# Sequence changes in a minibinder against 2-dehydro-3-deoxygalactonokinase

The target was 2-dehydro-3-deoxygalactonokinase from Symbiopectobacterium, possibly a single domain of it.

Target sequence: MRFYRQRTSIPYFYGRYKYCENKRLTIMFVVIDCGSTNTRLYLIKDQAVISKNEIPVGVNSTAATGNNVALKEGIATGFQQLLTQESLTLNDVRFAIASGMITSNLGLVEIPHLTAPVNIDDLATFARQYRDPAIFPIDIPVVFIPGIKNAAGKGSHRWI

Starting minibinder: DEEERERARKEFLRLAAEFNVTYKSSDNEEEREKVLSDLAEKLQSYPDFIILIFDALDEEDEQ

Predicted structure:
């Protein structure tokens, strides 16, 4: 069964999703961009960013305190604020994608940065998916994308 | 079914990685929001693999 199957050409899609043909067209997810001092969060629905939040917590809090508790708490608070702004709950969000310094040794899960040039397949191979409260403070699946570093002399300290 | 789930997961991760590269190359908030919208459009075109990957994690399957 290919994931490319046209759902409108199938007479019905059932199981626990019998009514969700409209709901499946409405995929809500969150993107988290974690930096040194700030973390940006975006809630996406129907091809639009419908809510965004920026919290003044980044991986520098881990460096300052020796643990990532403040980072986790900041992300949890910022995530909840993102949903509250739209009167949504966690049940409305299917997954999160997290990138930036969140995968550094000061983040939530360490994934070694890949040295450019890097193809997309390499990034996908080292991406990691979790649903684990010890790692991510929100009870949904999260995908962590490893960062890329340049060995060459231009943009070499830009982390993602 | 397990093979299909793994292929779907790999393709999702590839889309997410491609998005992230484009996102990090963006120079301003407007460009970042456009990249996020483009990702959402791609995912909405293939809703079956989101269900296959994420909702199967909530079932008592033998995977």
């Amino acid at each position: 069964m290919r994931f490319y199957r046209q759902r409108t050409s199938i007479p019905y899609f059932y199981g626990r999703y019998k009514y969700c043909e409209n709901k499946r067209l409405t995929i809500m997810f969150v993107v988290i961009d974690c930096g040194s001092t700030n973390t940006r969060l975006y809630l996406i629905k129907d091809q639009a960013v419908i809510s965004k939040n920026e919290i003044p917590v980044g991986v520098n809090s881990t460096a300052a305190t020796g643990n990532n508790v403040a980072l986790k708490e900041g992300i949890a608070t910022g995530f909840q604020q993102l949903l509250t702004q739209e009167s949504l709950t966690l049940n409305d969000v299917r997954f999160a994608i997290a990138s930036g310094m969140i995968t550094s040794n000061l983040g939530l899960v360490e994934i070694p940065h890949l040295t450019a040039p890097v193809n997309i397949d390499d990034l996908a191979t080292f991406a990691r998916q979790y649903r684990d409260p010890a790692i991510f403070p929100i009870d949904i699946p999260v995908v962590f994308i490893p960062g890329i570093k340049n060995a060459a002399g231009k943009g070499s300290h830009r982390w993602i | 079914d397990e093979e299909e789930r793994e292929r779907a997961r790999k393709e999702f991760l590839r889309l997410a990685a491609e998005f992230n590269v484009t996102y990090k190359s963006s120079d301003n908030e407007e460009e970042r929001e456009k990249v996020l919208s483009d990702l959402a459009e791609k995912l909405q075109s293939y809703p079956d693999f989101i269900i296959l990957i994420f909702d199967a994690l909530d079932e008592e399957d033998e995977q």

All structures and effects on binding described here came from computational prediction, not from experiment.

## Leu39Gln/Pro47Ala

The first variant, Leu39Gln/Pro47Ala, weakened the modelled interaction, and the starting design remained the incumbent. Binder Leu39, in helix 2, had rested against target Phe29, whereas Pro47 in helix 3 had no consistent partner. The variant could not be placed reliably. A polar amide may have suited the aromatic surface poorly, although the two changes were not separated.

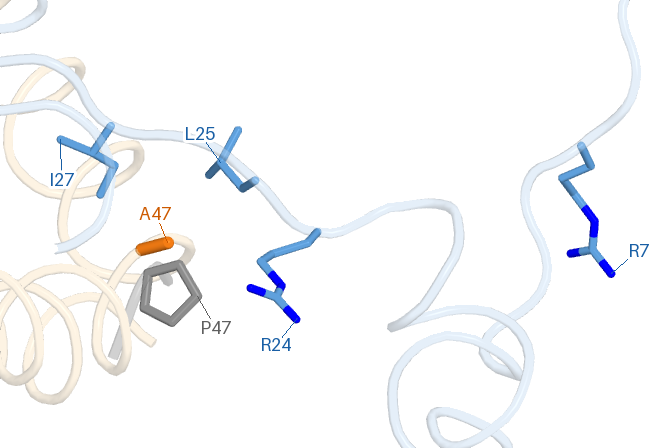
Pro47Ala near target Arg7, Arg24, Leu25 and Ile27, with the old side chain gray, the new one orange and target residues blue. Each close-up shows one of several predicted models, with close polar atoms joined by dashes; the text goes by what most predictions agree on, which may be fewer bonds.

## Ala16Ser/Ile53Pro

Ala16Ser/Ile53Pro was predicted to be neutral and was not retained. In helix 1, Ala16 had only grazed target Ile97 and Ile145, and serine did likewise while also brushing Val143. Position 53 stayed marginally in touch with target Gln129. The pose shifted, but such peripheral contacts apparently mattered little.

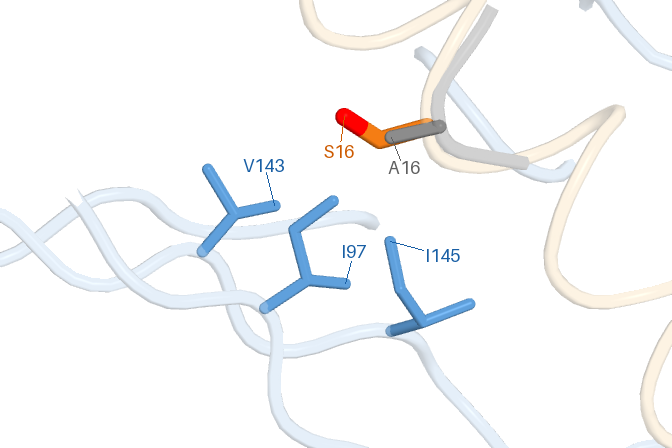
Ala16Ser beside target Ile97, Val143 and Ile145.

## Phe12Leu/Arg14Leu

Phe12Leu/Arg14Leu was inferior by the score, and no dependable pose emerged. In helix 1, Phe12 had packed against target Phe95 and Val143, while Arg14 had lain on target Ile120 and formed a salt bridge with Asp121. Leucine offers neither an aromatic ring nor a charge, so either loss could have been responsible.

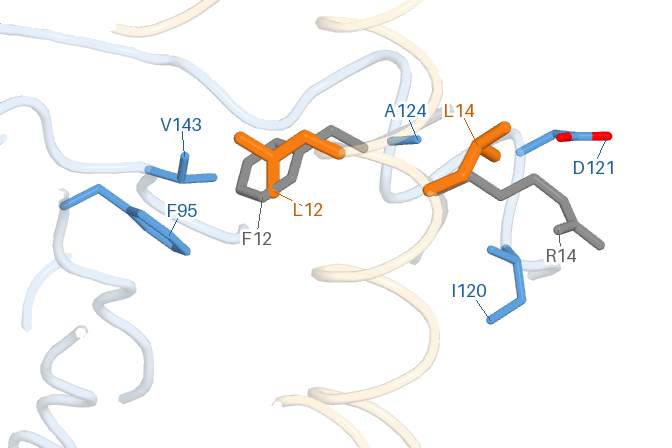
Phe12Leu and Arg14Leu with target Phe95, Ile120, Asp121, Ala124 and Val143.

## Glu18Ile/Leu39Gln/Leu57Ile

With Glu18Ile/Leu39Gln/Leu57Ile, the modelled interaction became weaker and the placement uncertain. Binder Glu18 had contacted target Ile120, Leu39 had met Phe29, and Leu57 had lain against Gln129 and Pro141. This second setback involving Leu39Gln suggested that position 39 needed a nonpolar side chain, without establishing it.

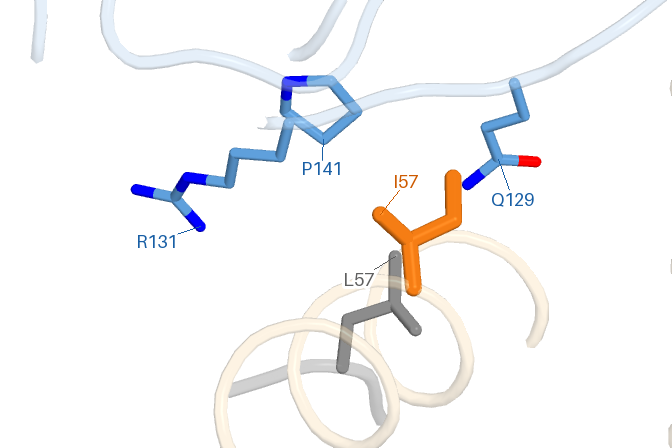
Leu57Ile near target Gln129, Arg131 and Pro141, with the variant laid onto the earlier pose.

## Tyr23Thr/Leu43His

Tyr23Thr/Leu43His was predicted to be strongly deleterious, leaving no credible pose. Binder Tyr23 had hydrogen-bonded to target Asp33 and packed against it and Tyr42, a reach that the short threonine probably could not match. Histidine also introduced polarity where Leu43 had covered target Phe29.

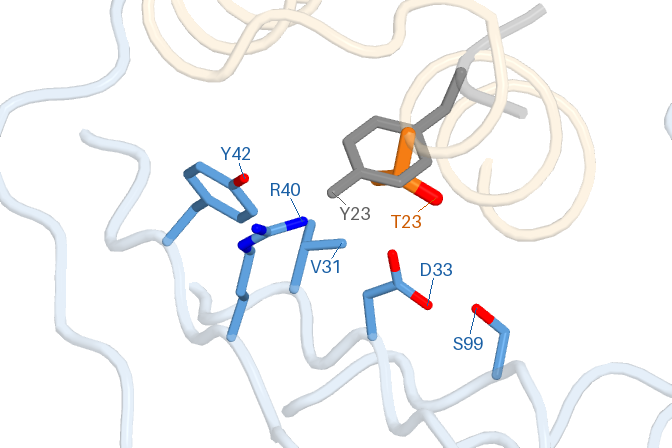
Tyr23Thr among target Val31, Asp33, Arg40, Tyr42 and Ser99.

## Glu41Ser

The single change Glu41Ser left the score essentially unaltered and was not adopted. Serine, like glutamate, leaned on target Gln47 from helix 2, which implied that neither length nor charge was needed here. Binder Val21 lost its contact with target Ile120 at no evident cost.

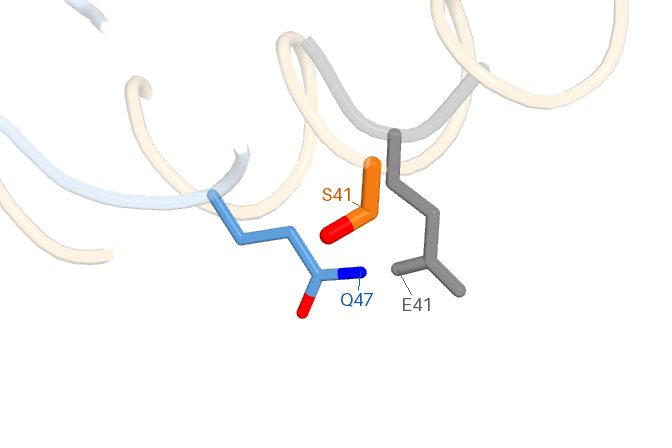
Glu41Ser next to target Gln47.

## Glu18Ala/Leu39Lys/Asp48Phe

The modelled interaction was much weaker for Glu18Ala/Leu39Lys/Asp48Phe, whose position on the target was unresolved. Alanine shortened the side chain that had met target Ile120, and phenylalanine added bulk where Asp48 had skimmed target Arg24. Lysine put a charge at the position facing target Phe29, a plausible but unisolated cause.

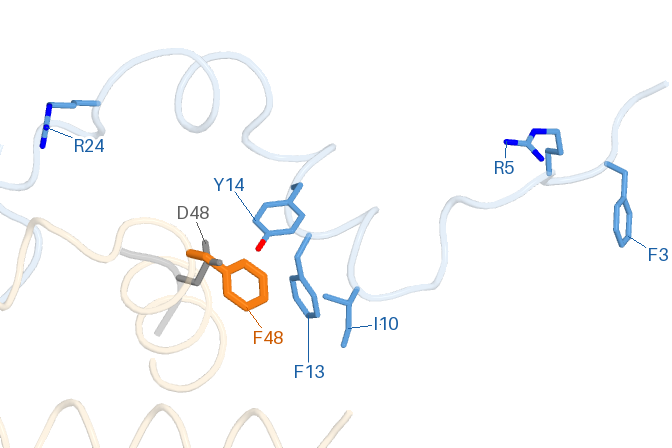
Asp48Phe with target Phe3, Arg5, Ile10, Phe13, Tyr14 and Arg24.

## Lys24Tyr/Ala40Val

Lys24Tyr/Ala40Val proved far inferior by the score and gave no trustworthy pose. Binder Lys24 had made a salt bridge with target Asp33 and a backbone hydrogen bond to Arg158. Ala40 had sat against target Phe29 and Gln47. Either the large ring or the branched valine may have crowded its site.

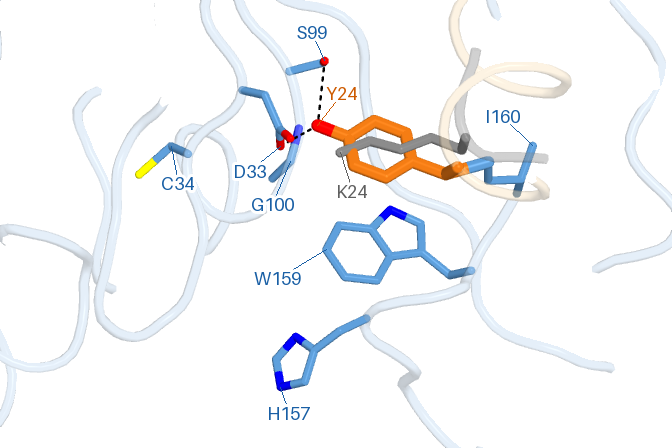
Lys24Tyr near target Asp33, Ser99, Gly100, Trp159 and Ile160.

## Leu57Val

Leu57Val was predicted to be neutral, so the incumbent stood. The shorter valine in helix 3 no longer held leucine's contacts with target Gln129 and Pro141, suggesting that this packing contributed little in the starting design.

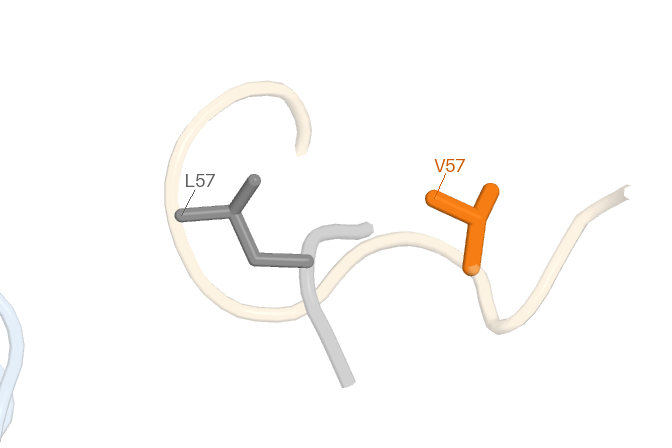
Leu57Val, with the old binder laid onto the new pose and no target residue close enough to draw.

## Lys24His/Gln44Glu

Lys24His/Gln44Glu strengthened the modelled interaction and became the incumbent. Histidine gave up lysine's links to target Asp33 and Arg158 and hydrogen-bonded to Ser99, so the salt bridge was evidently replaceable. In helix 2, Glu44 exchanged a hydrogen bond to the backbone of target Leu25 for one to Gln47, despite the like charge of nearby Asp46. Target Val143 was now contacted by binder Phe54 rather than Leu13. Neither change could be credited alone.

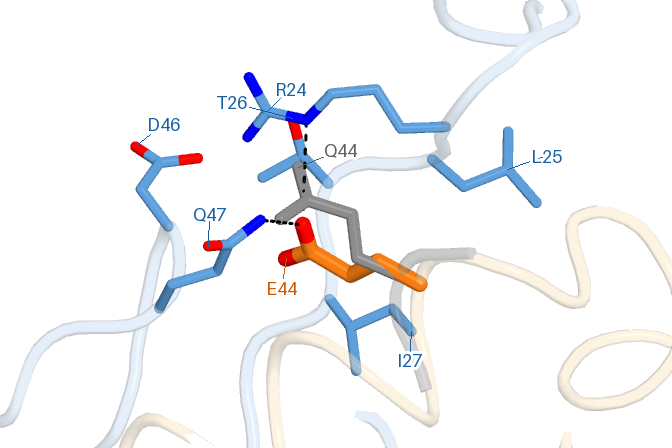
Gln44Glu with target Arg24, Leu25, Thr26, Ile27, Asp46 and Gln47.

## Ser37Asp/Ile53Pro/Leu57Met

Against the new incumbent, Ser37Asp/Ile53Pro/Leu57Met was predicted to be deleterious. The hydrogen bond from position 37 moved from the backbone of target Gln47 to that of Val49. Pro53 still only brushed target Gln129, and Met57 lost leucine's contact, by then with target Tyr17. The pose shifted, and despite some new contacts, helix 2 gave up packing on target Phe29, Tyr42 and Val49, which may have explained the decline.

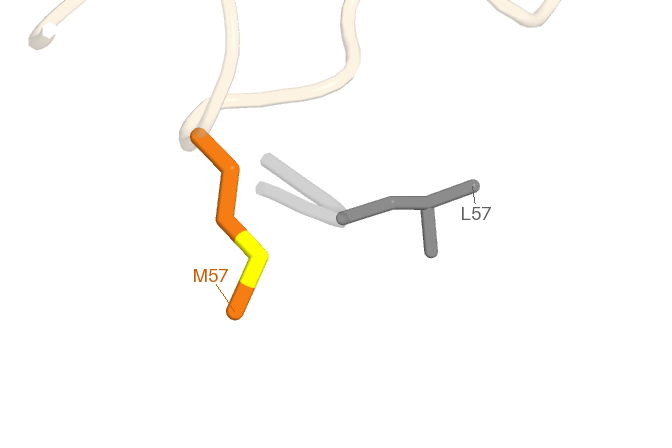
Leu57Met, with the old binder laid onto the new pose and no target residue near enough to show.

## His24Leu/Glu41Ser/Asp61Gln

His24Leu/Glu41Ser/Asp61Gln was inferior by the score. Leucine could not keep histidine's hydrogen bond to target Ser99 and merely grazed Arg158, while Ser41 still touched Gln47. Unlike the unengaged Asp61, glutamine bonded to the backbone of target Gln129 and Arg131 and packed on Tyr130 and Arg131. Since Glu41Ser had been neutral earlier and position 61 gained contacts, the loss at position 24 was the likeliest cause.

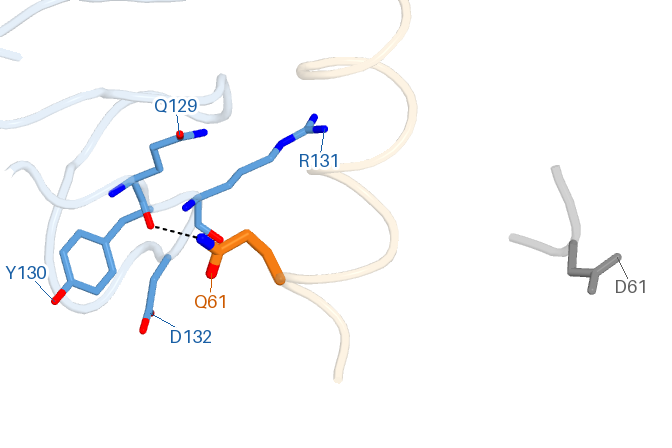
Asp61Gln with target Gln129, Tyr130, Arg131 and Asp132, the old binder laid onto the new pose.

## Phe12His/Glu33Ala

Phe12His/Glu33Ala greatly weakened the modelled interaction, and no reliable pose was found. Binder Phe12 had occupied a hydrophobic patch of target Phe95, Ile97 and Val143, for which histidine was probably too polar. Alanine also removed the side chain of Glu33, which had paired with target Lys52 and packed on Val49.

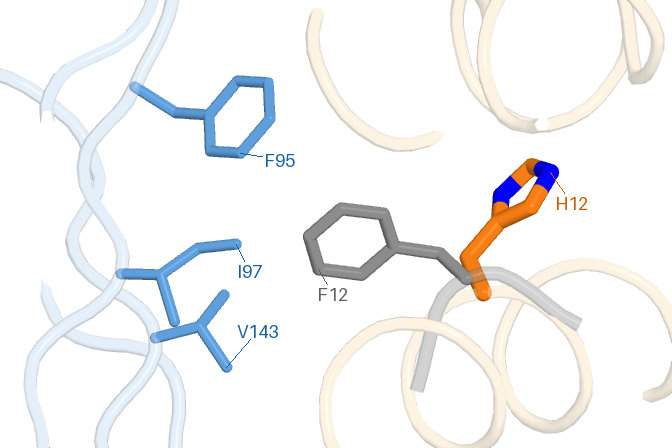
Phe12His against target Phe95, Ile97 and Val143.

## Lys10Phe

Lys10Phe was predicted to be beneficial and was carried forward. Lysine had lacked a steady partner, whereas phenylalanine packed against target Asp121 and Ala124. Neighbouring Leu13 gained contacts with target Ala127 and Val143, and Arg14 with Ala124, although Ala17 and Phe19 lost some packing. The ring appeared to extend the nonpolar face of helix 1 over the target helix.

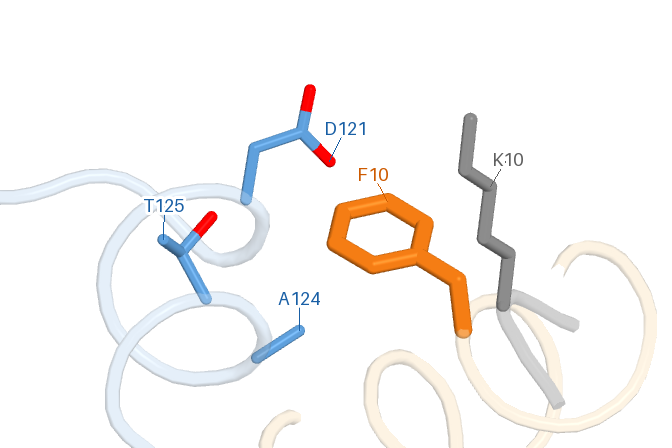
Lys10Phe beside target Asp121, Ala124 and Thr125.

## Phe10Glu

Phe10Glu was far inferior by the score, and phenylalanine was kept. Glutamate made no lasting contact, and most of the neighbouring rearrangements reversed. Lost packing, perhaps compounded by repulsion from target Asp121, would account for this. Neither charged residue tried at position 10 had engaged the surface.

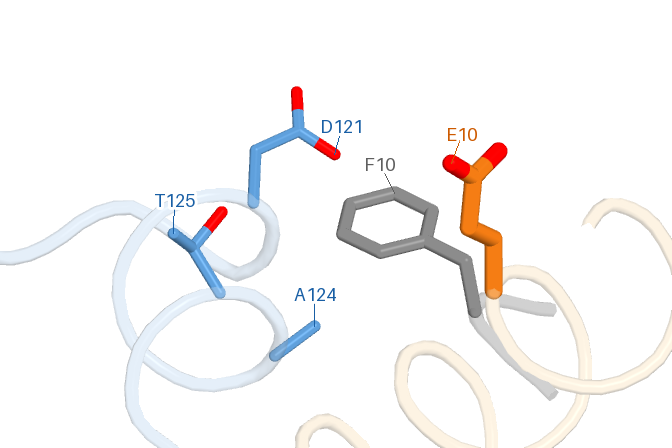
Phe10Glu beside target Asp121, Ala124 and Thr125.

## Asp48Glu/Glu62Lys

Asp48Glu/Glu62Lys made no appreciable difference to the modelled interaction and was set aside. Neither helix 3 position touched the target consistently, before or after. Gains and losses elsewhere, including loss of the salt bridge between binder Asp55 and target Arg94, seemed to cancel.

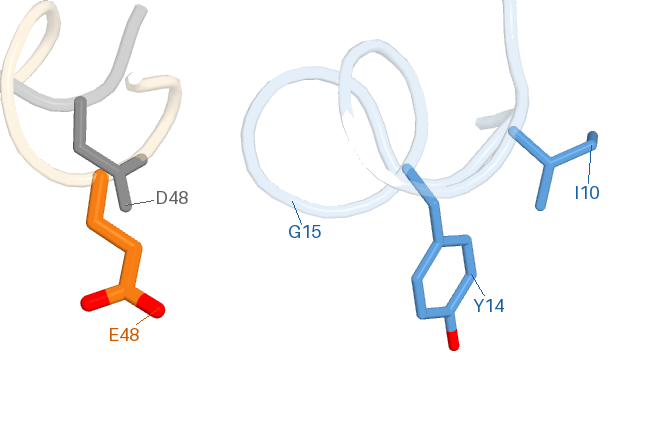
Asp48Glu near target Ile10, Tyr14 and Gly15.

## Ala17Ser/Glu18Asp/Phe54Ile

Ala17Ser/Glu18Asp/Phe54Ile was superior by the score and replaced the incumbent. Ser17 and Asp18 preserved the contacts with target Leu123 and Ile120, respectively. Ile54 packed on target Arg94, where phenylalanine had met Phe95 and Pro141. Binder Leu57 now reached target Phe95 and made a backbone hydrogen bond with Gln129, and Glu44 bonded to the backbone of Ile27. The smaller residue may have let helix 3 settle differently, but other contacts were lost and no change was isolated.

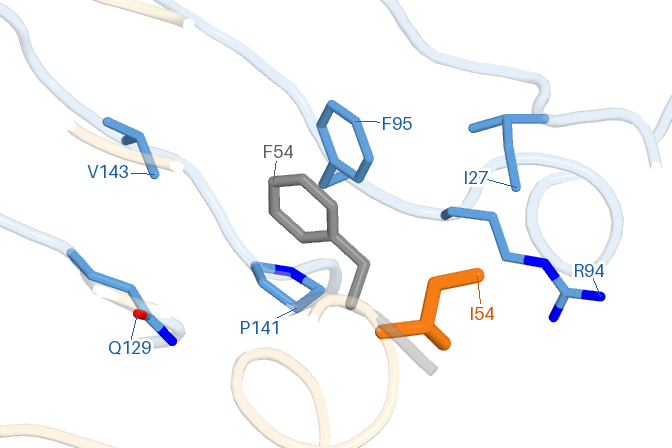
Phe54Ile with target Ile27, Arg94, Phe95, Gln129, Pro141 and Val143.

## Ile51Asp/Asp61Ala

The modelled interaction grew stronger with Ile51Asp/Asp61Ala, and both changes were kept. Ile51 had packed on target Tyr17 and Leu25, whereas aspartate only skimmed Leu25. Ala61 settled against target Arg131 and Pro141, where aspartate had merely brushed Arg131. The pose shifted, bringing binder Ser45 against target Tyr19 and into a backbone hydrogen bond with Cys20. However, binder Leu43 left target Phe29, Ser37 lost its bond to Gln47, and binder Arg7 approached the like-charged target Arg16. These mixed effects did not clearly explain the gain.

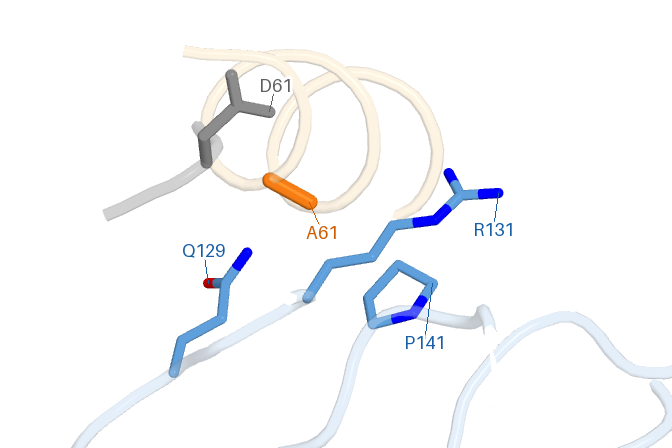
Asp61Ala with target Gln129, Arg131 and Pro141.

## The resulting design

The best design carried Lys10Phe/Ala17Ser/Glu18Asp/Lys24His/Gln44Glu/Ile51Asp/Phe54Ile/Asp61Ala. It was far superior to the starting design by the score, and its interface was predicted with confidence.

Final sequence: DEEERERARFEFLRLASDFNVTYHSSDNEEEREKVLSDLAEKLESYPDFIDLIIDALDEEAEQ

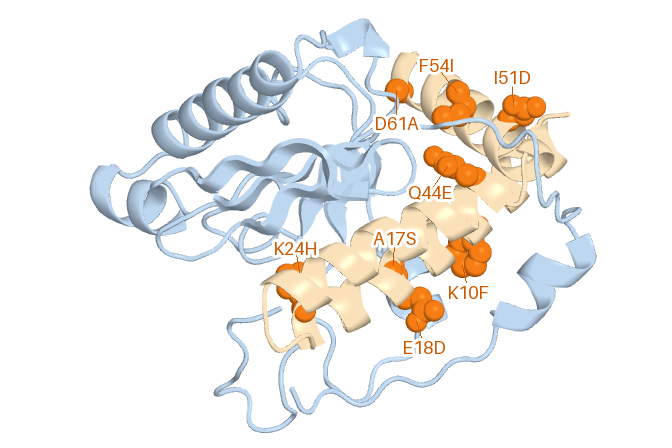
The final complex, with the target pale blue, the binder pale orange and side chains that differ from the start as orange spheres.

## What the predictions favored

The predictions favored hydrophobic coverage from helices 1 and 2. The clearest evidence was for phenylalanine at binder position 10, over target Ala124. Phe12 lay on target Phe95 and Ile97, Leu39 and Ala40 on Phe29, and the unvaried Leu13 and Leu36 on further nonpolar surface.

Around this core, the favored polar contacts joined binder Arg14 to target Asp121, Tyr23 to Asp33 and Tyr42, His24 to Ser99, Glu33 to Lys52, and Glu44 to Gln47 and the Ile27 backbone. Helix 3 fared well with the aliphatic Ile54 and Ala61 near target Phe95 and Pro141, while positions 41 and 57 tolerated shorter side chains in the starting design.

The predictions argued against charge at position 10. More tentatively, because the changes came in combination, they disfavored polar residues at 39, leucine or histidine at 12, leucine or tyrosine at 24, added bulk at 40, and removal of Arg14, Tyr23 or Glu33.